# Fitting a nanobody to an acidic helical surface

How do you cover a greasy patch that is ringed with negative charge? This site on the GAT domain of TOM1-like protein 6, from Arabidopsis thaliana, sets leucine, methionine and valine among aspartates and glutamates. A binder has to bury the hydrocarbon while leaving each carboxylate either water or a polar partner.

Target sequence: EVEGLSLSSIESMRDVMDLLGDMLQAVDPSDREAVKDEVIVDLVERCRSNQKKLMQMLTSTGDDELLGRGLDLNDSLQILLAKHDAIAS

Starting nanobody: QWQLVESGGGLVQAGGSLRLSCTASGFTFSNSVMGWYRQTAGNEREWVAFISKSGSTVYADSVKGRFTISRDNAKNTVYLQMNSLKPEDTAVYYCAAYRISLPSWSWGQGTPVTVSS

Computed backbone of the complex, before any changes:
């Protein structure tokens, strides 16, 4: 459990997002079966869990710089998950 | 024709370290997500670690903090540094490349690792 927002937690969440992004980039957007790959499924679940944790941490942080970085990360997560959801639909 | 060749496996005592290497050819290595899987006898392969094209890394929970994946695009090589090894890490370790040919992952022949207690 992470008690508060930190640069290390933001970096860890970015690592998962970057890997998922690279894998989704290699997938034909019309191929719904491609995103059923076990690694993609795992990374999507991690990204969704991270987004929930991030939102909790954002409500408790008092550091304006970390808040800004966290909000940028949340926006990026939403865009990536929407990309996945569009392929999967 | 692509090729993935693993090396560096062997026998090691619990608590020890090994470094696996995988040399790739026949595809554009720098444009591929690379990773490592492992398989114990009688079980499905399970993923261990992956590295993005730009070097971002993700680990399975069972190895996080003990294993480090890295890549050297100039040498077409991906590495797995395995520290604090446990008997549960005993497996055949496979280098993996994502979508270098359809439909999904491509694997090498594997390199066996045995961790004795």
């Amino acid at each position: 459990e992470v008690e508060g927002l930190s640069l290390s937690s933001i970096e860890s969440m970015r690592d998962v997002m970057d890997l998922l992004g690279d894998m989704l980039q290699a997938v034909d957007p019309s191929d719904r079966e491609a995103v059923k790959d076990e690694v993609i499924v795992d990374l999507v679940e991690r990204c969704r869990s991270n987004q929930k944790k991030l939102m909790q941490m954002l409500t408790s942080t008092g550091d304006d710089e970390l808040l800004g970085r966290g909000l940028d990360l949340n926006d990026s997560l939403q865009i990536l998950l929407a990309k996945h959801d569009a392929i999967a639909s | 024709q692509w090729q993935l060749v693993e090396s560096g496996g062997g026998l090691v005592q619990a608590g020890g370290s090994l470094r696996l290497s995988c040399t790739a050819s026949g595809f554009t290595f720098s444009n591929s997500v690379m990773g490592w899987y492992r398989q114990t006898a009688g079980n499905e392969r399970e993923w261990v670690a992956f590295i993005s094209k730009s070097g971002s890394t993700v680990y399975a929970d069972s190895v996080k903090g003990r294993f480090t994946i890295s890549r050297d695009n100039a040498k077409n090589t991906v590495y797995l540094q395995m520290n604090s090894l446990k008997p549960e890490d005993t497996a055949v370790y496979y280098c993996a490349a994502y979508r270098i040919s359809l439909p999904s992952w491509s694997w090498g022949q594997g390199t066996p690792v045995t961790v004795s207690s």

Every structure and outcome here is computed; none comes from a binding measurement. Residues are numbered sequentially along each chain, not by an antibody scheme.

The starting nanobody, our first running best, meets the target with its three binding loops (CDR1, CDR2 and CDR3) and some framework.

## 1. K53R, Y98W and P103S

Together, K53R, Y98W and P103S roughly preserve predicted binding. In CDR2, arginine adds a salt bridge to target D22. In CDR3, tryptophan hydrogen-bonds to the target backbone at M23, and serine does so at A26 and V27. The extra contacts bring no clear benefit, so the starting design stays.

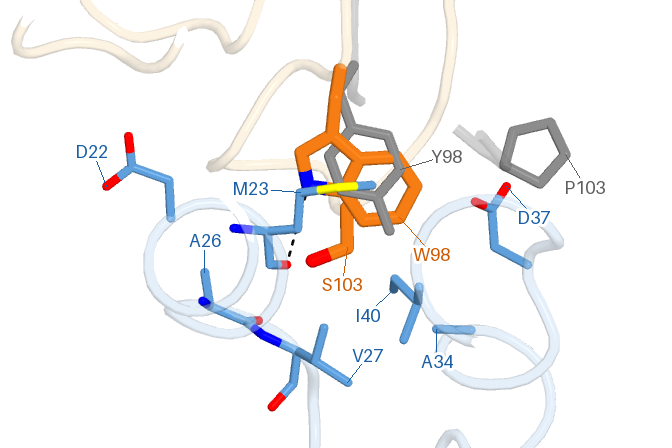
Y98W and P103S near target M23, A26 and V27, with old side chains gray, new ones orange and target residues blue. In every panel, a dashed line is a polar contact in that particular model; the text follows the consensus of the predictions, so the two can differ.

## 2. I51M

Variant I51M shows a loss in predicted affinity. Either side chain at this CDR2 position only grazes target L19, so the cause may be indirect: binder V33 loses contact with target D22, and binder K64 approaches the like-charged target R46.

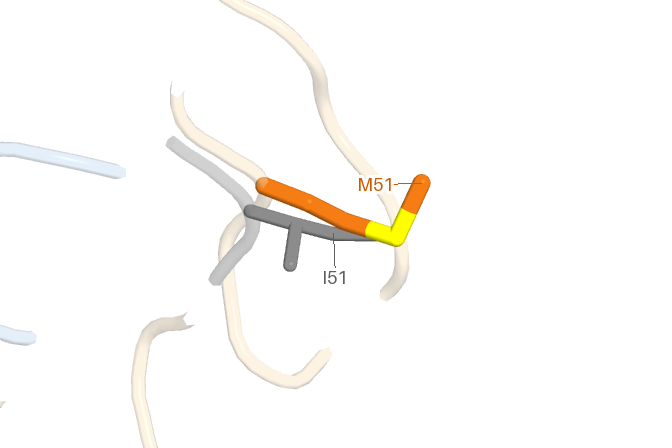
I51M, with no target residue close enough to draw.

## 3. K53R, Y98W and W105F

Predicted affinity after K53R, Y98W and W105F is about unchanged. R53 again pairs with target D22, and W98 reaches target I40. In CDR3, phenylalanine still lies against target M23 and V39 but cannot hydrogen-bond to target D37, a job that binder Y37 picks up.

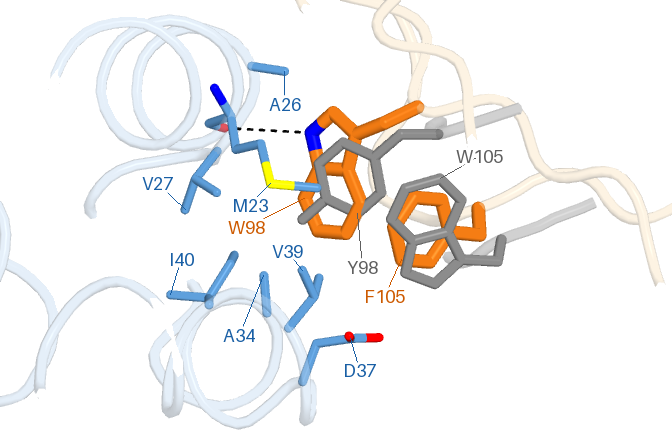
Y98W and W105F near target M23, D37, V39 and I40.

## 4. V33R, S52L and T57K

Built into the running best, V33R, S52L and T57K sharply loosen predicted binding, leaving no reliable pose. Binder V33, in CDR1, and S52 both rested on target L19, while T57 hardly met the target. Crowding around L19 is plausible, but no single change can be blamed.

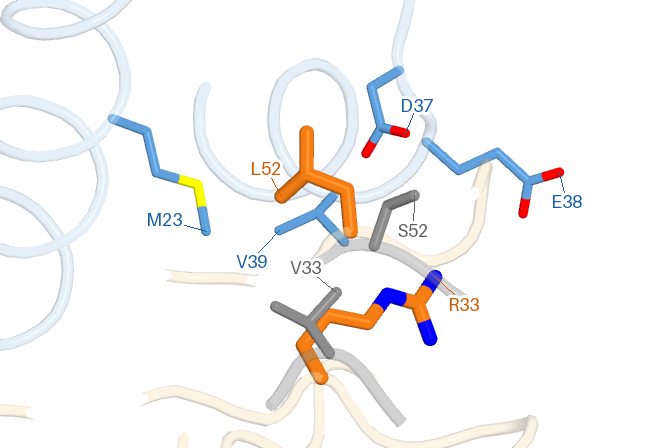
V33R and S52L near target M23, D37, E38 and V39, with the old binder laid onto the new pose.

## 5. W105H

W105H brings a large loss in computed affinity, and the binder's placement becomes uncertain. Tryptophan covered target M23 and V39 while hydrogen-bonding to D37. The smaller, more polar histidine may shield that patch too poorly in this background.

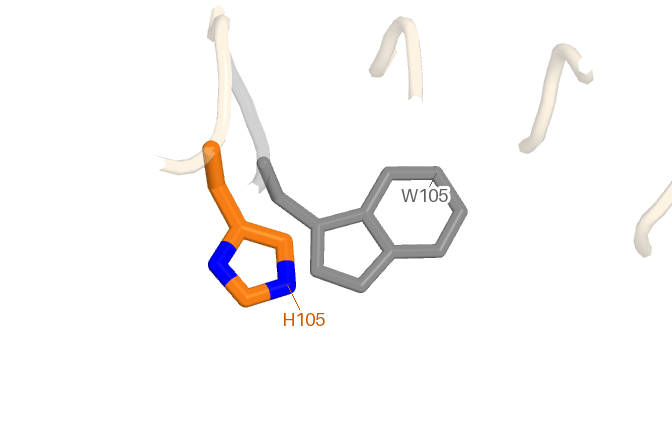
W105H, with the old binder laid onto the new pose and no target residue close enough to draw.

## 6. K53R, S56R and Y98R

After K53R, S56R and Y98R, modelled affinity is greatly reduced. Every arginine finds a target acid: R53 pairs with D22, R56 with E11 and D15, and R98 with D37. But R56 also sits beside target R14 and gives up serine's hydrogen bond to target D18. Salt bridges may not repay such costs.

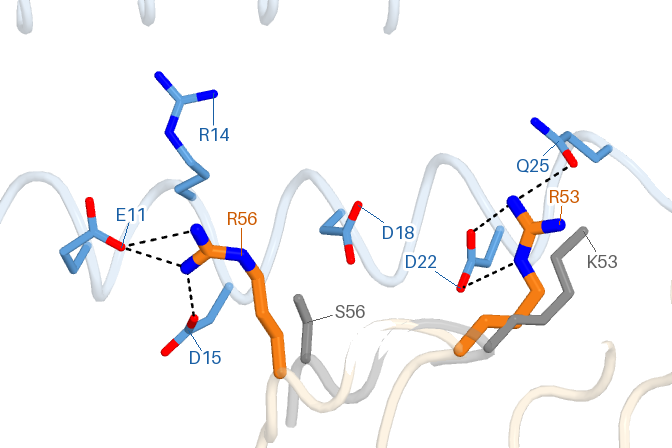
S56R and K53R near target E11, R14, D15, D18 and D22.

## 7. K53N

On its own, K53N greatly loosens predicted binding, and no trustworthy pose emerges. Lysine lay against target D22 and hydrogen-bonded to Q25. Short, neutral asparagine probably lacks the reach and charge that suit this spot.

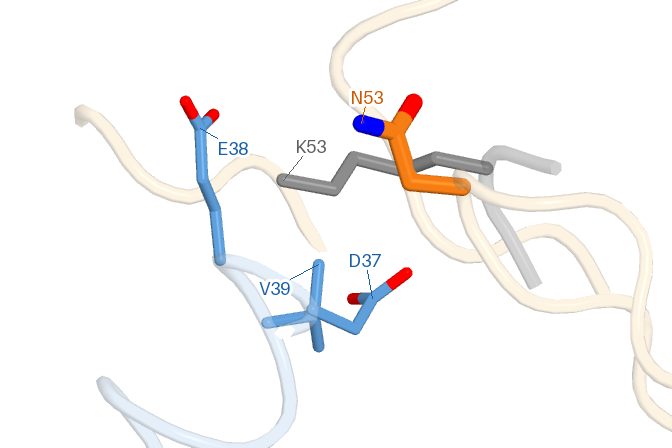
K53N near target D37, E38 and V39, with the old binder laid onto the new pose.

## 8. K53R, Y98W and W105Y

The variant with K53R, Y98W and W105Y gains predicted affinity and becomes the running best. R53 forms a salt bridge with target D22, while W98 bonds to the backbone of target M23 and touches I40. Y105 lets go of target M23 and V39 but keeps the hydrogen bond to D37. Only its hydroxyl separates this design from design 3, so tyrosine is favored over phenylalanine here.

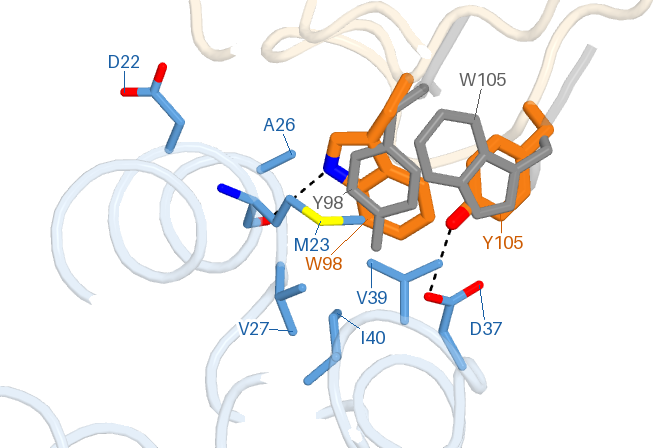
Y98W and W105Y near target M23, D37 and I40.

## 9. R53N, S56I and Y59W

Expected affinity after R53N, S56I and Y59W is reduced. Asparagine loses the bonds to target D22 and Q25, and isoleucine cannot hydrogen-bond to target D18. Binder position 59 holds target R46 through its backbone, a bond that tryptophan keeps. The lost polar contacts are likely culprits.

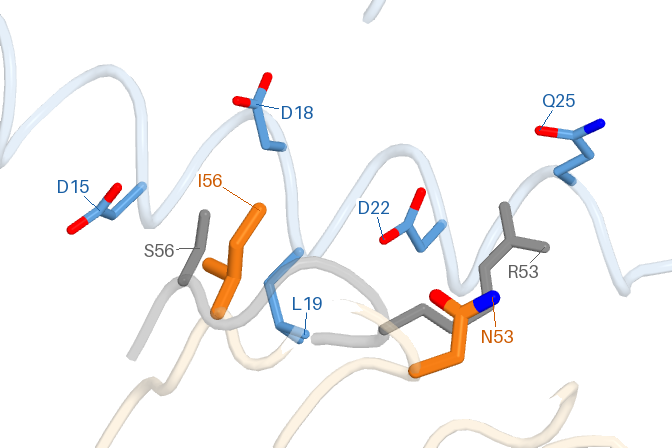
S56I and R53N near target D15, D18, D22 and Q25.

## 10. W98Y

Introduced into the running best, W98Y severely weakens predicted binding, with no dependable pose. Tryptophan had hydrogen-bonded to the backbone of target M23 and nestled against M23 and I40. The starting design managed with tyrosine, perhaps because its W105 helped cover M23.

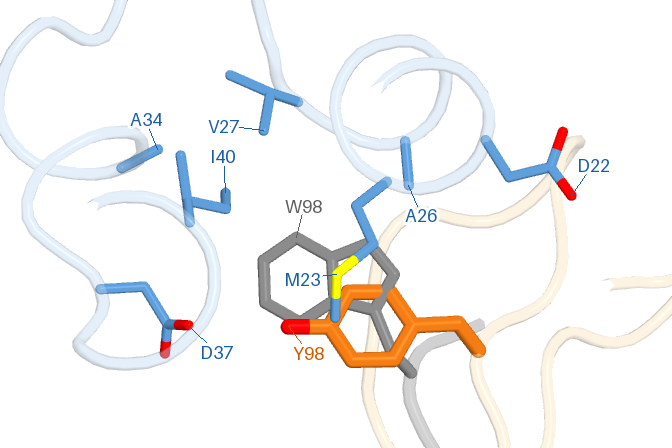
W98Y near target M23, A26 and I40.

## 11. I100P, P103S and Y105W

Combining I100P, P103S and Y105W gives a loss in computed affinity. W105 regains target M23 and V39, and S103 bonds to the target backbone, but proline drops isoleucine's contact with target Q25. Binder W47 also slips off target V39 and D42, hinting that these CDR3 changes shift the wider interface.

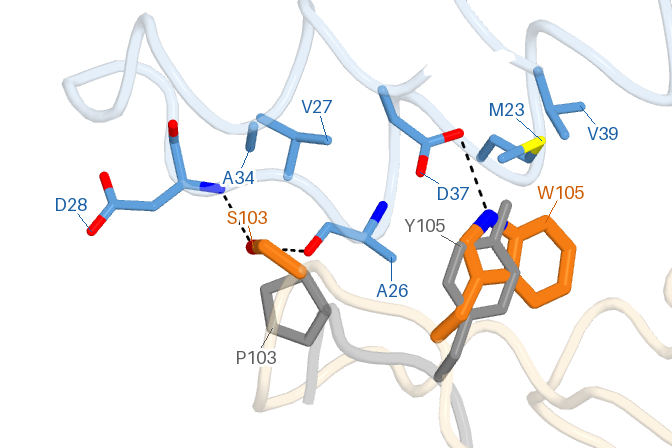
P103S and Y105W near target M23, A26, D28 and D37.

## 12. Y105L

Predicted affinity after Y105L is essentially unchanged, and tyrosine stays. Leucine only brushes target D37, but the binder's framework residues Y37 and R45 engage that acid instead, which may compensate. A hydrogen bond from position 105 itself seems dispensable.

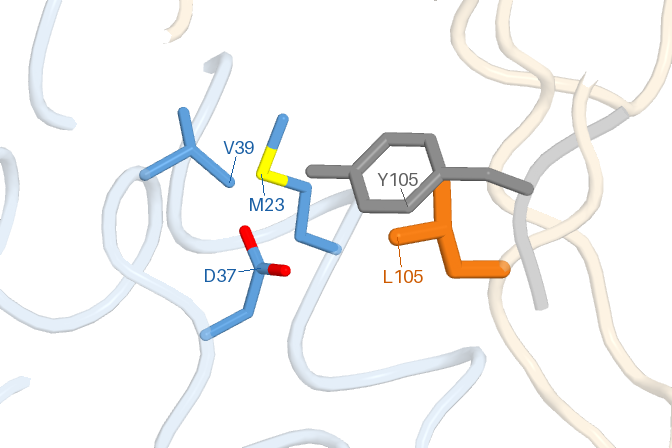
Y105L near target M23, D37 and V39.

## 13. S54R, S56R and P103S

Together, S54R, S56R and P103S slightly loosen predicted binding. R54 forms a salt bridge with target D18, and R56 pairs with target E11 and D15, again beside R14. S103 merely skims target A26, where proline had rested. Gains and costs may nearly cancel.

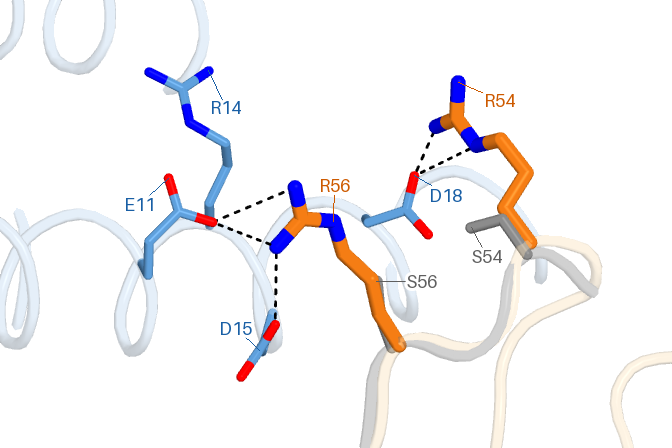
S56R and S54R near target E11, R14, D15 and D18.

## 14. S56R

S56R alone causes a large loss in modelled affinity. Serine's compact hydrogen bond to target D18 gives way to salt bridges with E11, D15 and D18. Bulk and repulsion from target R14 may outweigh them, though the contacts do not settle why design 13 suffers so much less.

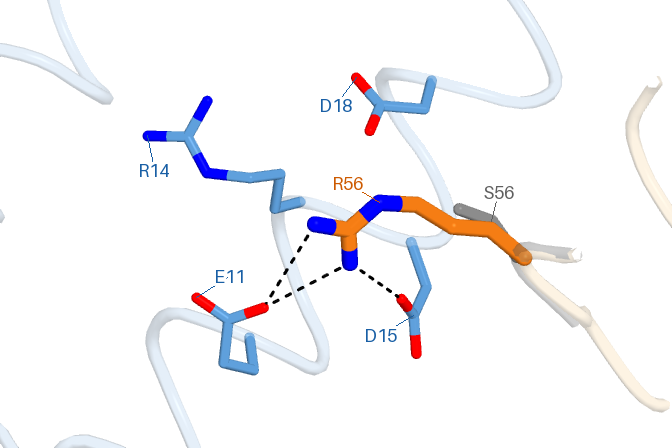
S56R near target E11, R14, D15 and D18.

## 15. S52M, V58I and P103W

After S52M, V58I and P103W, predicted affinity is much reduced and the pose is unresolved. Binder S52 and V58 sat against target L19, and P103 against target A26. Each replacement is larger, so overpacking is possible, but we cannot say where.

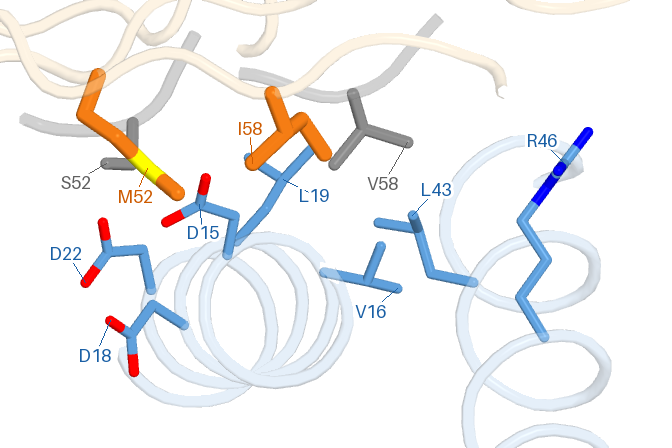
V58I and S52M near target V16, L19 and L43.

## 16. T57G, S101K and P103S

Added to the running best, T57G, S101K and P103S tighten predicted binding, and all are carried forward. Serine replaces proline's nonpolar contact with hydrogen bonds to the target backbone at A26 and D28, and binder Y37 gains one to target E38. G57 and K101 scarcely reach the target. Since P103S also appears in designs that do not improve, the credit belongs to the combination.

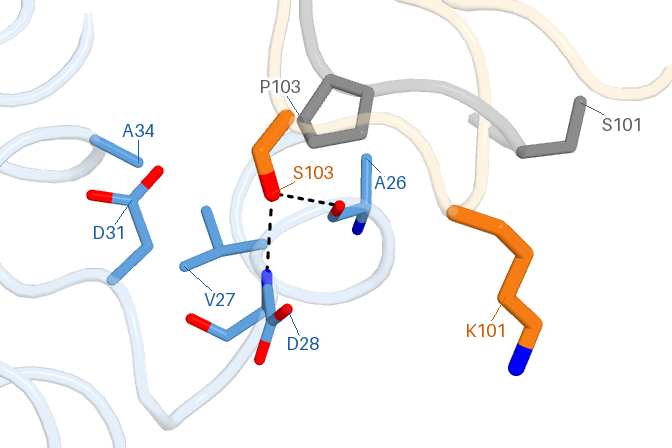
P103S and S101K near target A26, V27 and D28.

## 17. I100P

Variant I100P shows a gain in predicted affinity and is kept. Isoleucine touched target A26; proline touches both A26 and V27, although binder W98 and S103 lose contacts with A26. Its ring may steady CDR3 in a shape that suits this background, since the same change was part of a loss in design 11.

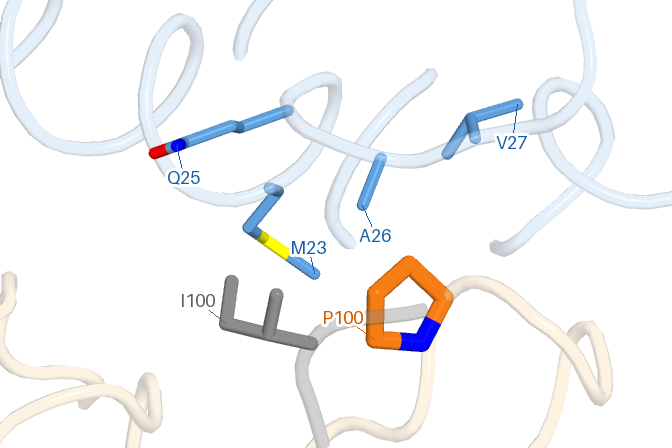
I100P near target Q25, A26 and V27, with the old binder laid onto the new pose.

## What this target wants

The best design overall is design 17, predicted to be far better than the start. It carries K53R, T57G, Y98W, I100P, S101K, P103S and W105Y.

Final sequence: QWQLVESGGGLVQAGGSLRLSCTASGFTFSNSVMGWYRQTAGNEREWVAFISRSGSGVYADSVKGRFTISRDNAKNTVYLQMNSLKPEDTAVYYCAAWRPKLSSYSWGQGTPVTVSS

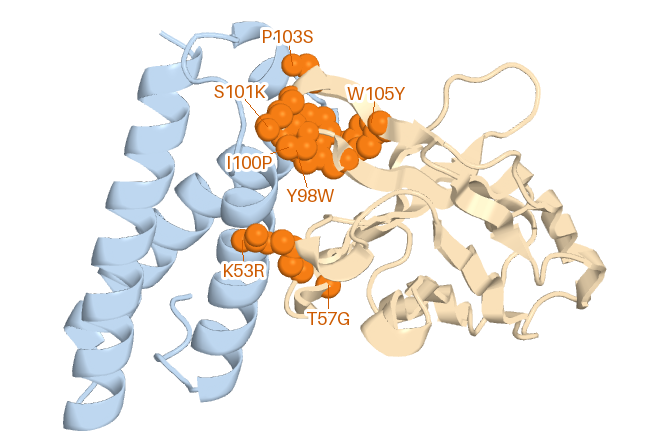
The final complex, with the target pale blue, the binder pale orange and side chains that differ from the start as orange spheres.

The predictions favor a hydrophobic center, with binder V33, W47, F50 and V58 covering target L19, M23, V39 and L43. Beside it, they favor tryptophan at binder position 98, which both covers target M23 and bonds to its backbone. With that in place, tyrosine or leucine serves at 105.

At the rim, they favor a long, positive side chain at binder position 53 for target D22 and Q25, and a small hydrogen-bonding one at 56 for target D18. Against the target loop around A26, proline at 100 is favored in the company of binder G57, K101 and S103.

They disfavor asparagine at 53, methionine at 51, histidine at 105 in the starting background, and the combinations that enlarge 52 along with 33 or 58. They also disfavor arginine at 56, next to target R14: even on an acidic surface, more salt bridges need not mean stronger predicted binding.